Tuning a nanobody against a HAD family hydrolase

The starting design is a 116-residue nanobody that sits against a HAD family hydrolase from Chloroflexota, using all three CDR loops and some framework. The structures here are computer models, and every effect on binding is a prediction drawn from them, not a measurement.

Target sequence: MNIYFDCDYTLITWDGKLRPKVEDTFRKLKEDGHDIYVWSGVGIRWLEVRRHNLEQYVTDCFHKPLFDYERKMQEFGIDPRPDIIVDDYLEITRFFGGIRITPYVYEKLDDRDMDKVYQFISSVSSNQRPDFTLNS

Starting nanobody: QVQLVESGGGLVRTGGSLRLSCAASGSDVSIVAAKWYRQAPGLQREWIATIVGRSYVTYASSVEGRFTGSRENEETVYLYLNNLEPEDTAVYYCEVIIVENLDSYWGQGTQVTVSS

Folding the sequences together gives this model.
Amino acid sequence: MNIYFDCDYTLITWDGKLRPKVEDTFRKLKEDGHDIYVWSGVGIRWLEVRRHNLEQYVTDCFHKPLFDYERKMQEFGIDPRPDIIVDDYLEITRFFGGIRITPYVYEKLDDRDMDKVYQFISSVSSNQRPDFTLNS
Amino acid sequence: QVQLVESGGGLVRTGGSLRLSCAASGSDVSIVAAKWYRQAPGLQREWIATIVGRSYVTYASSVEGRFTGSRENEETVYLYLNNLEPEDTAVYYCEVIIVENLDSYWGQGTQVTVSS
């Protein structure tokens, strides 16, 4: 699958500190055969990806549509299309299909929401019956 | 109060086609993933397709190339059944997972009957 992650408050804090388990999650998703993309309303965030040594996992970075999603997808040249997204903003997750993650604004070293993201993506990408309890 | 409605089943001749539909309703629901299953008389329920997001679809080998899944919009998924054979006769179920809570919801099932 082509999996798109928002940058600010999804992967990093307001001041650029990496959310726990991001690298572990990216590594496992790549091992499972997925492609990972990072997009942001701020712009193309390769500098943040490299700052956190994540470039080996990330296939590409794009400018994220904030409204008029289909037209902006074309305008920004976003290809391939997202199969699933991870974002703290509900409207975009509804449109594309995704996981609304709790915003990571301030550093919280015991945050494990990335593990839940991996568990969900793993469950829907396999041909097994999904686990209906992601909060266990 | 998420409610799931399946439709589009019926009686069809061998080689015919049907479109199954699965629609979620409730306050502000959106589908992140859907799975299609079927249960023939006397058999176990069988997974047949998974739809993730807007366009990612995987199929069981028994239906690949004949069935096509799609997400019509935020609340609705389809399963197109082509080149139907008598062994495709079953009750077809959809399971959806919604963005709002990542919980699963099941439809009531829709009967597909393929005659010779």

Numbering runs sequentially along each chain, without an antibody scheme. In CDR1, Asp28 and Ser30 hydrogen-bond to target Arg94, which also forms a salt bridge with binder Glu100. Binder Val32, Ile97 and Leu102 gather around target Phe120, while CDR2 covers target Met1, Asp83 and Ile84 and reaches Phe95 and Phe96. Each round modifies the baseline, the best design so far.

1. V32A+S55G+V99A trims three side chains. Val32 rests on target Ile84, Gly97, Gly98 and Phe120, Ser55 grazes Asp83, and Val99 lies against Thr93 and Arg94. Predicted affinity is about the same, and the baseline stays. The nanobody shifts, with Ala32 keeping only Phe120 and Ala99 making a backbone hydrogen bond with target Arg100. New bonding may offset lost packing.

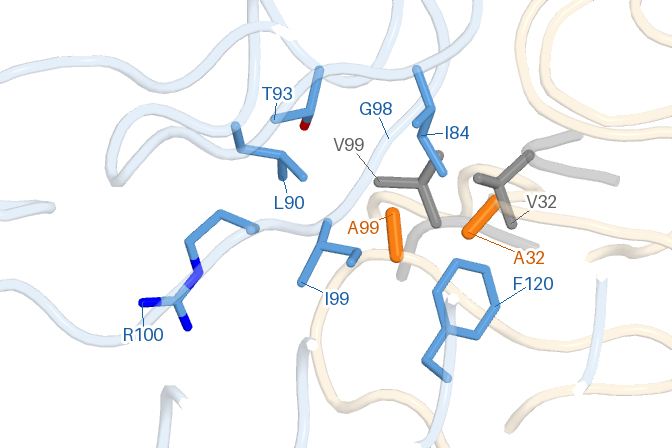
V32A and V99A, with old side chains gray, new ones orange, and target residues including Ile84, Arg100 and Phe120 blue. In every panel, a dashed line is a polar contact in that particular model; the text counts only contacts that most of the models share.

2. I31F enlarges a CDR1 residue that only brushes target Gly97. The modelled interface is essentially as good as before, and the change is left out. Phenylalanine also just skims Gly97, so the ring probably finds little to grip.

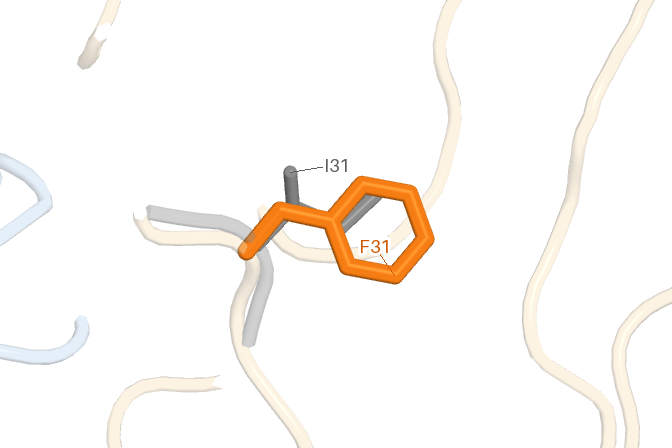
I31F, with no target residue near enough to draw.

3. T50A+G53L+Y56M reworks CDR2. Thr50 grazes target Val124, Gly53 lies near Asp83, Phe96 and Gly97, and Tyr56 leans on Met1 and Asp83. The variant is predicted to bind far more weakly. No reliable binding position emerges, leaving no new contacts to interpret. Crowding by leucine at the glycine site is one possibility.

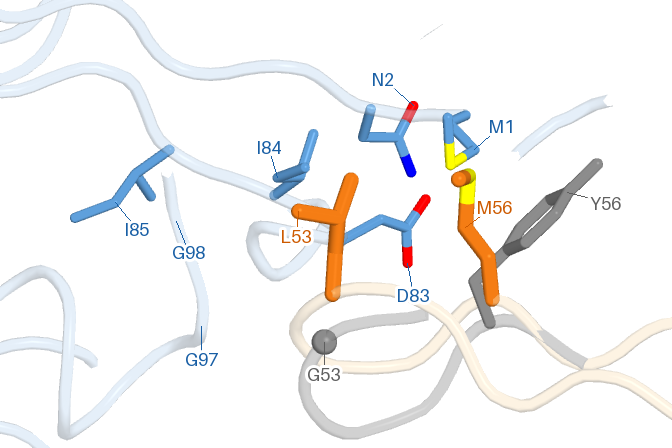
G53L and Y56M laid onto the earlier design's pose, near target Met1, Asp83, Ile84 and Gly97.

4. S30G+V32A+V99A repeats the two valine trims, beside target Phe120 and Thr93, and removes the serine that bonds to the backbone of target Arg94. The modelled interface improves, making this the baseline. Ala32 retains Phe120 and is joined there by binder Ala33. The backbones of binder Val29, Arg54 and Ala99 now bond to target Arg94, Phe96 and Arg100, respectively. Smaller side chains may let the main chain approach, though round 1 suggests that the benefit depends on the combination.

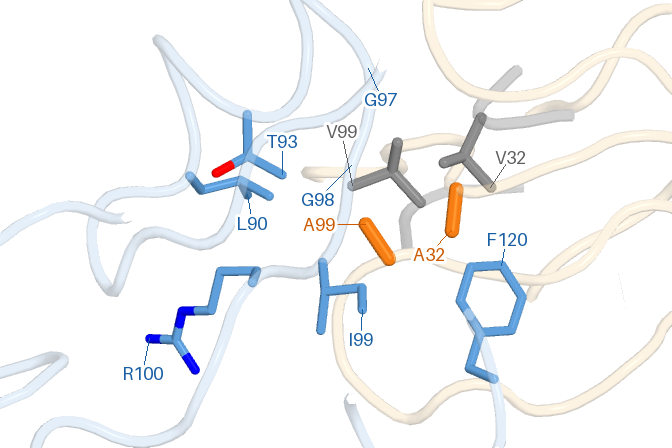
V32A and V99A near target Thr93, Gly98, Arg100 and Phe120.

5. G53D+Y56R+E100D alters the glycine near target Asp83 and Phe96, the tyrosine on Met1 and Asp83, and a glutamate now paired with target Arg100. These changes are expected to reduce affinity sharply. Arg56 forms a salt bridge with Asp83 and Asp100 keeps the one with Arg100, but the nanobody moves and Asp53 finds no lasting partner. A carboxylate may be unwelcome so near Asp83.

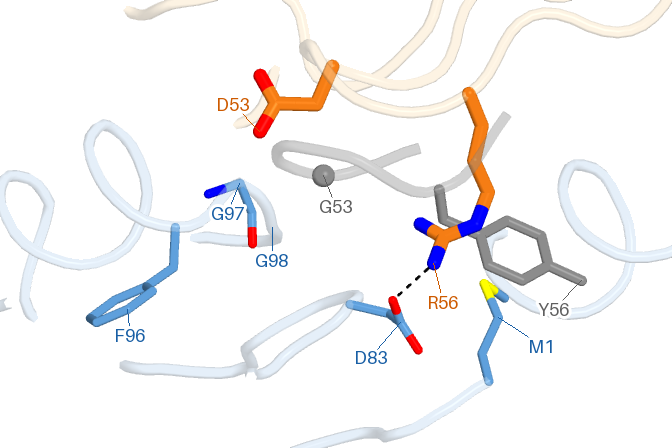
Y56R and G53D with target Met1, Asp83 and Phe96.

6. I97V removes one carbon from a CDR3 side chain resting on target Phe120. Predicted binding weakens. Valine still reaches the ring, but binder Glu100 loses its salt bridge to target Arg100. Isoleucine may fill this spot better and so steady the loop.

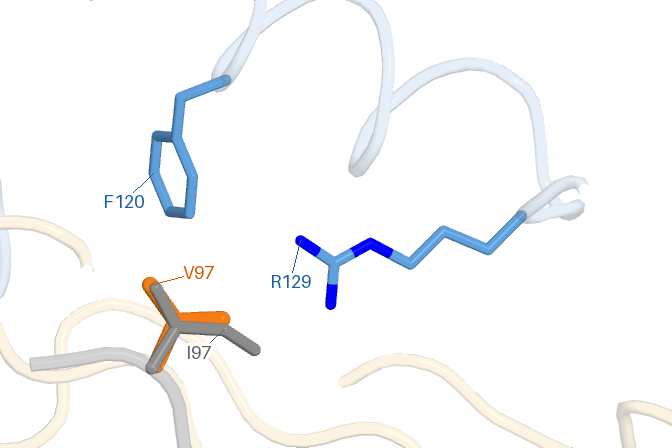
I97V beside target Phe120 and Arg129.

7. V52I adds a carbon where CDR2 meets target Met1, Ile84 and Val124. Expected affinity hardly moves, so valine stays. Isoleucine touches the same residues, suggesting that this hydrophobic patch accepts either.

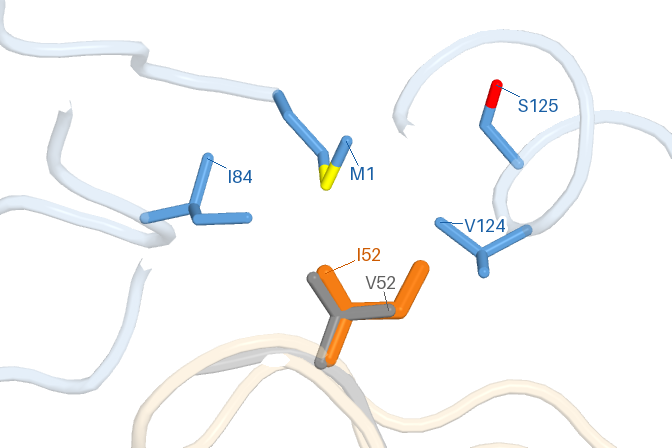
V52I among target Met1, Ile84, Val124 and Ser125.

8. G30Q+R54Q+Y56K replaces a glycine grazing target Arg94, an arginine bonded to the backbone of Phe95 and Phe96, and the tyrosine on Met1 and Asp83. The variant is predicted to bind about as tightly, and the baseline holds. Gln30 bonds to target Leu90 and Thr93, and Gln54 adds a bond to target Arg81, but Lys56 scarcely reaches the tyrosine's partners and binder Val29 loses its bond to Arg94. Gains and losses plausibly cancel.

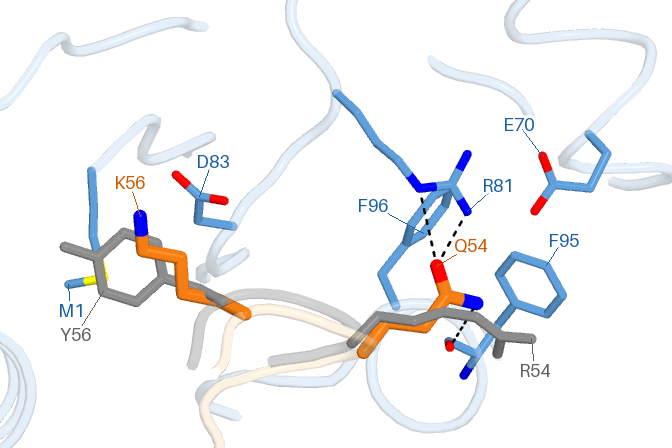
R54Q and Y56K with target Met1, Arg81, Asp83, Phe95 and Phe96.

9. V29A shortens a CDR1 residue whose backbone bonds to target Arg94. The change is expected to enhance affinity and joins the baseline. Ala29 bonds through its backbone to target Thr93 and the main chain of Arg94, and nestles against Arg100. A lone methyl group probably lets the loop settle where branched valine cannot.

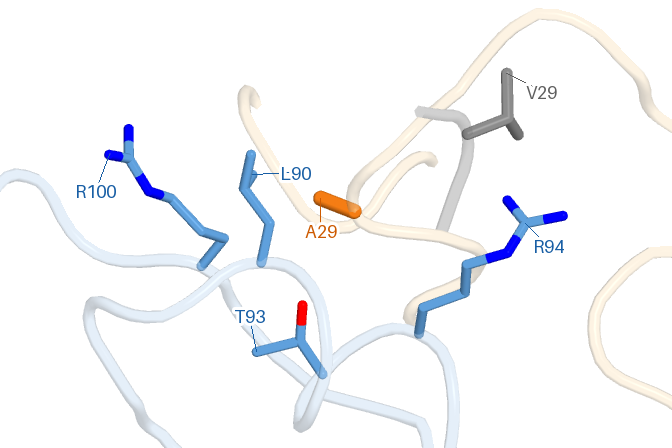
V29A, with the old binder laid onto the new pose, near target Leu90, Thr93, Arg94 and Arg100.

10. G53D+L102I+Y105F changes the glycine near target Asp83, a leucine on target Ile99 and Phe120, and a tyrosine with no regular contact. The modelled interface deteriorates badly. Ile102 additionally reaches target Lys116 and Val117, but the nanobody shifts and its Ala29 bonds break. G53D, shared with round 5, is a likely but unproven cause.

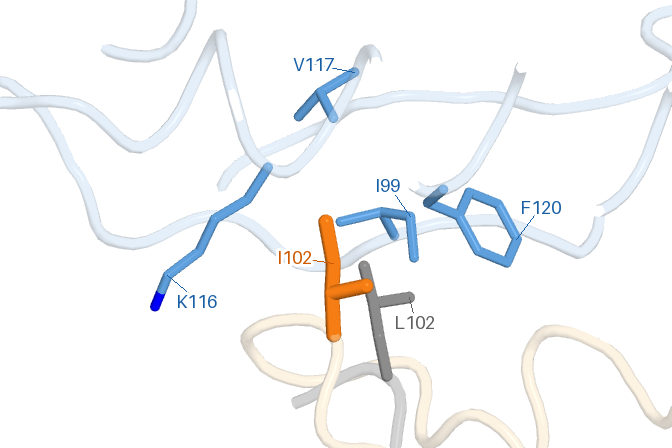
L102I with target Ile99, Lys116, Val117 and Phe120.

11. A29T+V52I+S104Y alters the alanine bonded to target Thr93 and Arg94, the valine on Met1, Ile84 and Val124, and a serine without a steady partner. Predicted affinity falls steeply. Thr29 touches target Leu90 and Arg100 but lacks alanine's backbone bonds, while Tyr104 merely brushes target Ser123. Since V52I alone is neutral in round 7, branching at position 29 is the likelier problem.

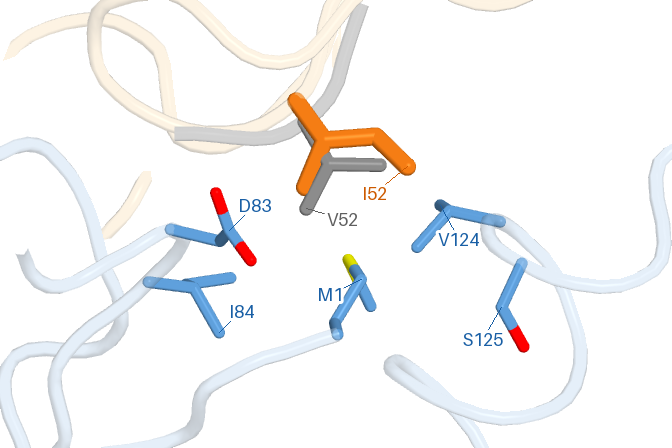
V52I near target Met1, Asp83, Ile84 and Val124.

12. R54K+A99L+Y105E replaces the arginine bonded to target Phe95 and Phe96, the alanine bonded to target Arg100, and the unengaged Tyr105. Much weaker binding is predicted. In a shifted pose, Lys54 pairs with target Glu70, and Leu99 presses on target Thr93, Arg94, Gly98 and Arg100 without the backbone bond. Leucine's bulk may hold the main chains apart, though it is not tested alone.

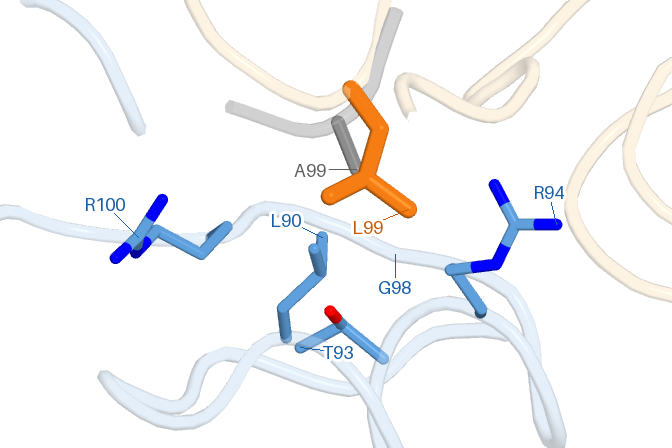
A99L among target Thr93, Arg94, Gly98 and Arg100.

13. I31F returns, with the isoleucine now skimming target Gly97 and Gly98. Expected affinity is again about level, and the baseline is unchanged. The ring makes the same glancing contacts, consistent with a peripheral position.

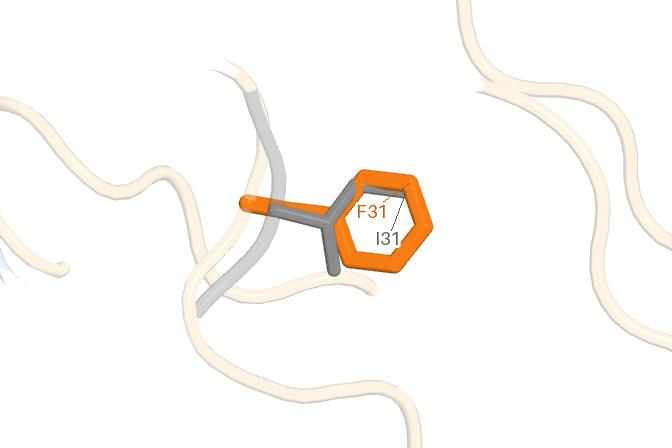
I31F, with no target residue close enough to show.

14. A33V+S55A+Y56R changes the alanine on target Phe120, a serine with no lasting contact, and the tyrosine on target Met1 and Asp83. The set is expected to reduce affinity greatly. Val33 adds target Val124 and Arg56 pairs with Asp83, yet binder Ser27 and Ala29 lose their backbone bonds. Extra bulk at position 33 may displace CDR1, although the arginine could also contribute.

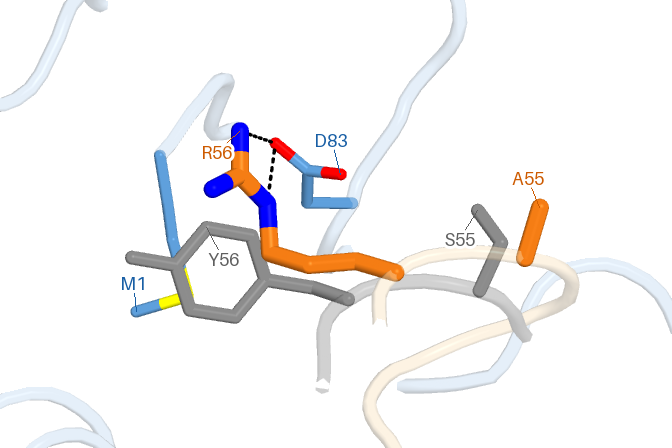
Y56R and S55A with target Met1 and Asp83.

15. A34V+R54Y+D103E changes two residues without steady target contacts and the arginine bonded to target Phe95 and Phe96. This variant is predicted to bind more tightly and becomes the baseline. Tyr54 only grazes the two phenylalanines, Val34 and Glu103 remain unengaged, and binder Thr50 gains contact with target Val124. These contacts do not readily explain the gain, and no single change can claim it.

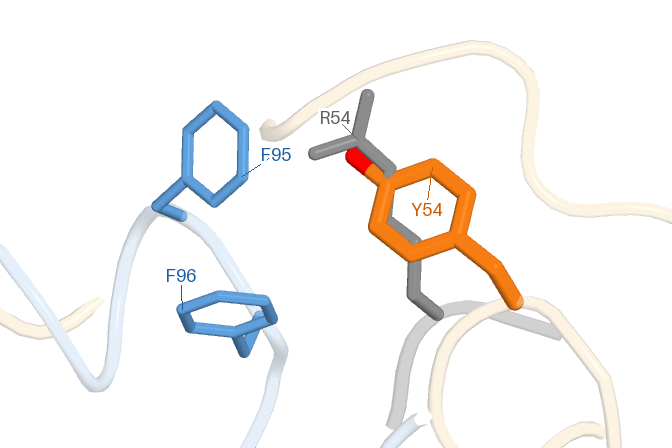
R54Y beside target Phe95 and Phe96.

16. G53N gives a side chain to the glycine lightly touching target Asp83 and Phe96. The modelled interface deteriorates. Asn53 bonds to the backbone of target Pro82, Asp83 and Phe96, but binder Thr50, Val52 and Tyr56 lose interactions with Asn127, Met1 and Asp83, respectively. Making room for it probably disturbs the rest of CDR2.

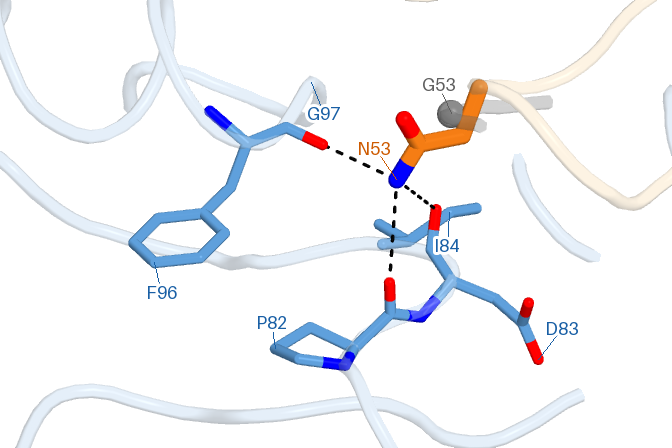
G53N with target Pro82, Asp83, Ile84 and Phe96.

17. S27H+Y56E+E95D replaces a serine whose backbone bonds to target Arg94, the tyrosine on Met1, Asp83 and Ser125, and a glutamate with no steady contact. A large drop in affinity is expected. His27 adds a bond to Arg94, and Asp95 brushes target Leu134. Glu56 places a negative charge beside target Asp83, making repulsion the most plausible explanation.

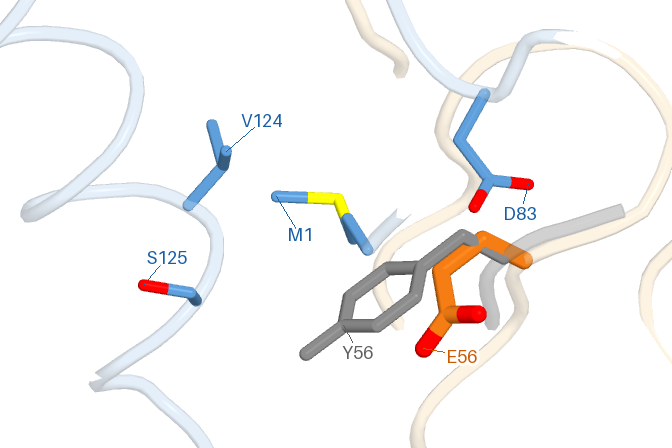
Y56E near target Met1, Asp83, Val124 and Ser125.

18. I97W puts a bulky aromatic in place of the isoleucine on target Phe120. The nanobody is predicted to bind more weakly. Tryptophan covers both Phe120 and Val124, but binder Ser27 and Ala29 lose their backbone bonds. Together with round 6, this suggests a site sized for isoleucine.

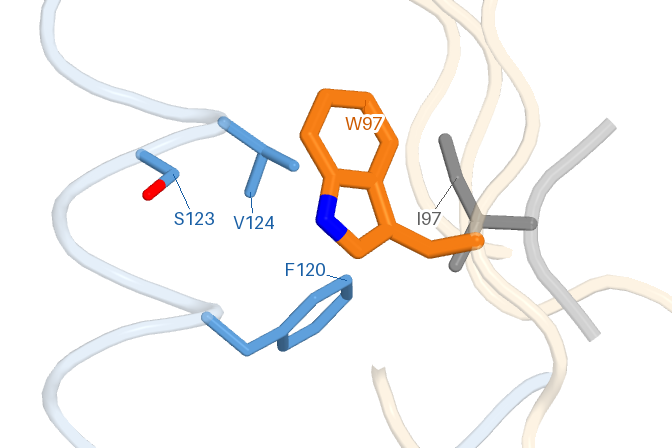
I97W with target Phe120, Ser123 and Val124.

The best design comes from round 15 and carries V29A+S30G+V32A+A34V+R54Y+V99A+D103E. It is predicted to bind far more tightly than the start, with a confidently modelled interface.

Final nanobody: QVQLVESGGGLVRTGGSLRLSCAASGSDAGIAAVKWYRQAPGLQREWIATIVGYSYVTYASSVEGRFTGSRENEETVYLYLNNLEPEDTAVYYCEVIIAENLESYWGQGTQVTVSS

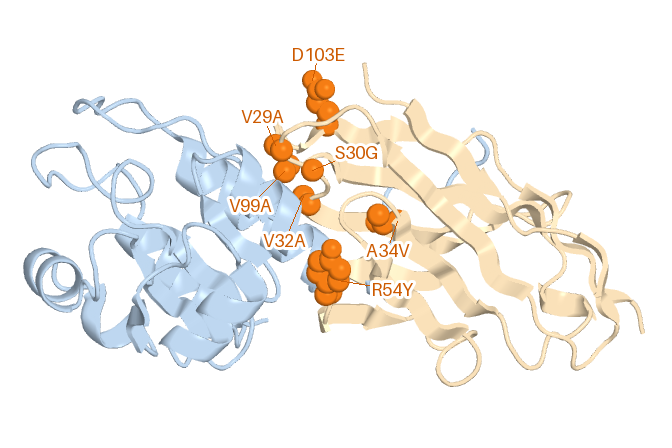
The whole final complex, with the target pale blue, the binder pale orange and side chains that differ from the start as orange spheres.

The predictions favor a binder that brings its backbone close to target Thr93, Arg94 and Arg100. That means alanine at binder position 29 and, as a group, small residues at 30, 32 and 99. Acidic side chains complement this surface: binder Glu74 and Glu75 pair with target Arg94, and binder Glu100 with target Arg100.

The hydrophobic contacts favor medium aliphatic side chains, with binder Ile97 and Leu102 on target Phe120, and valine or isoleucine at 52 against target Met1, Ile84 and Val124. CDR2 fares best with glycine at 53 and tyrosine at 56, while its Thr50 and Thr58 bond to target Asn127. Binder Val34, Tyr54 and Glu103 are favored as a set.

The models argue against adding a side chain at binder position 53 or resizing 97, and probably against branching at 29, bulk at 99 and negative charge beside target Asp83. Above all, they disfavor extra contacts that come at the cost of the backbone hydrogen bonds made by binder Ala29.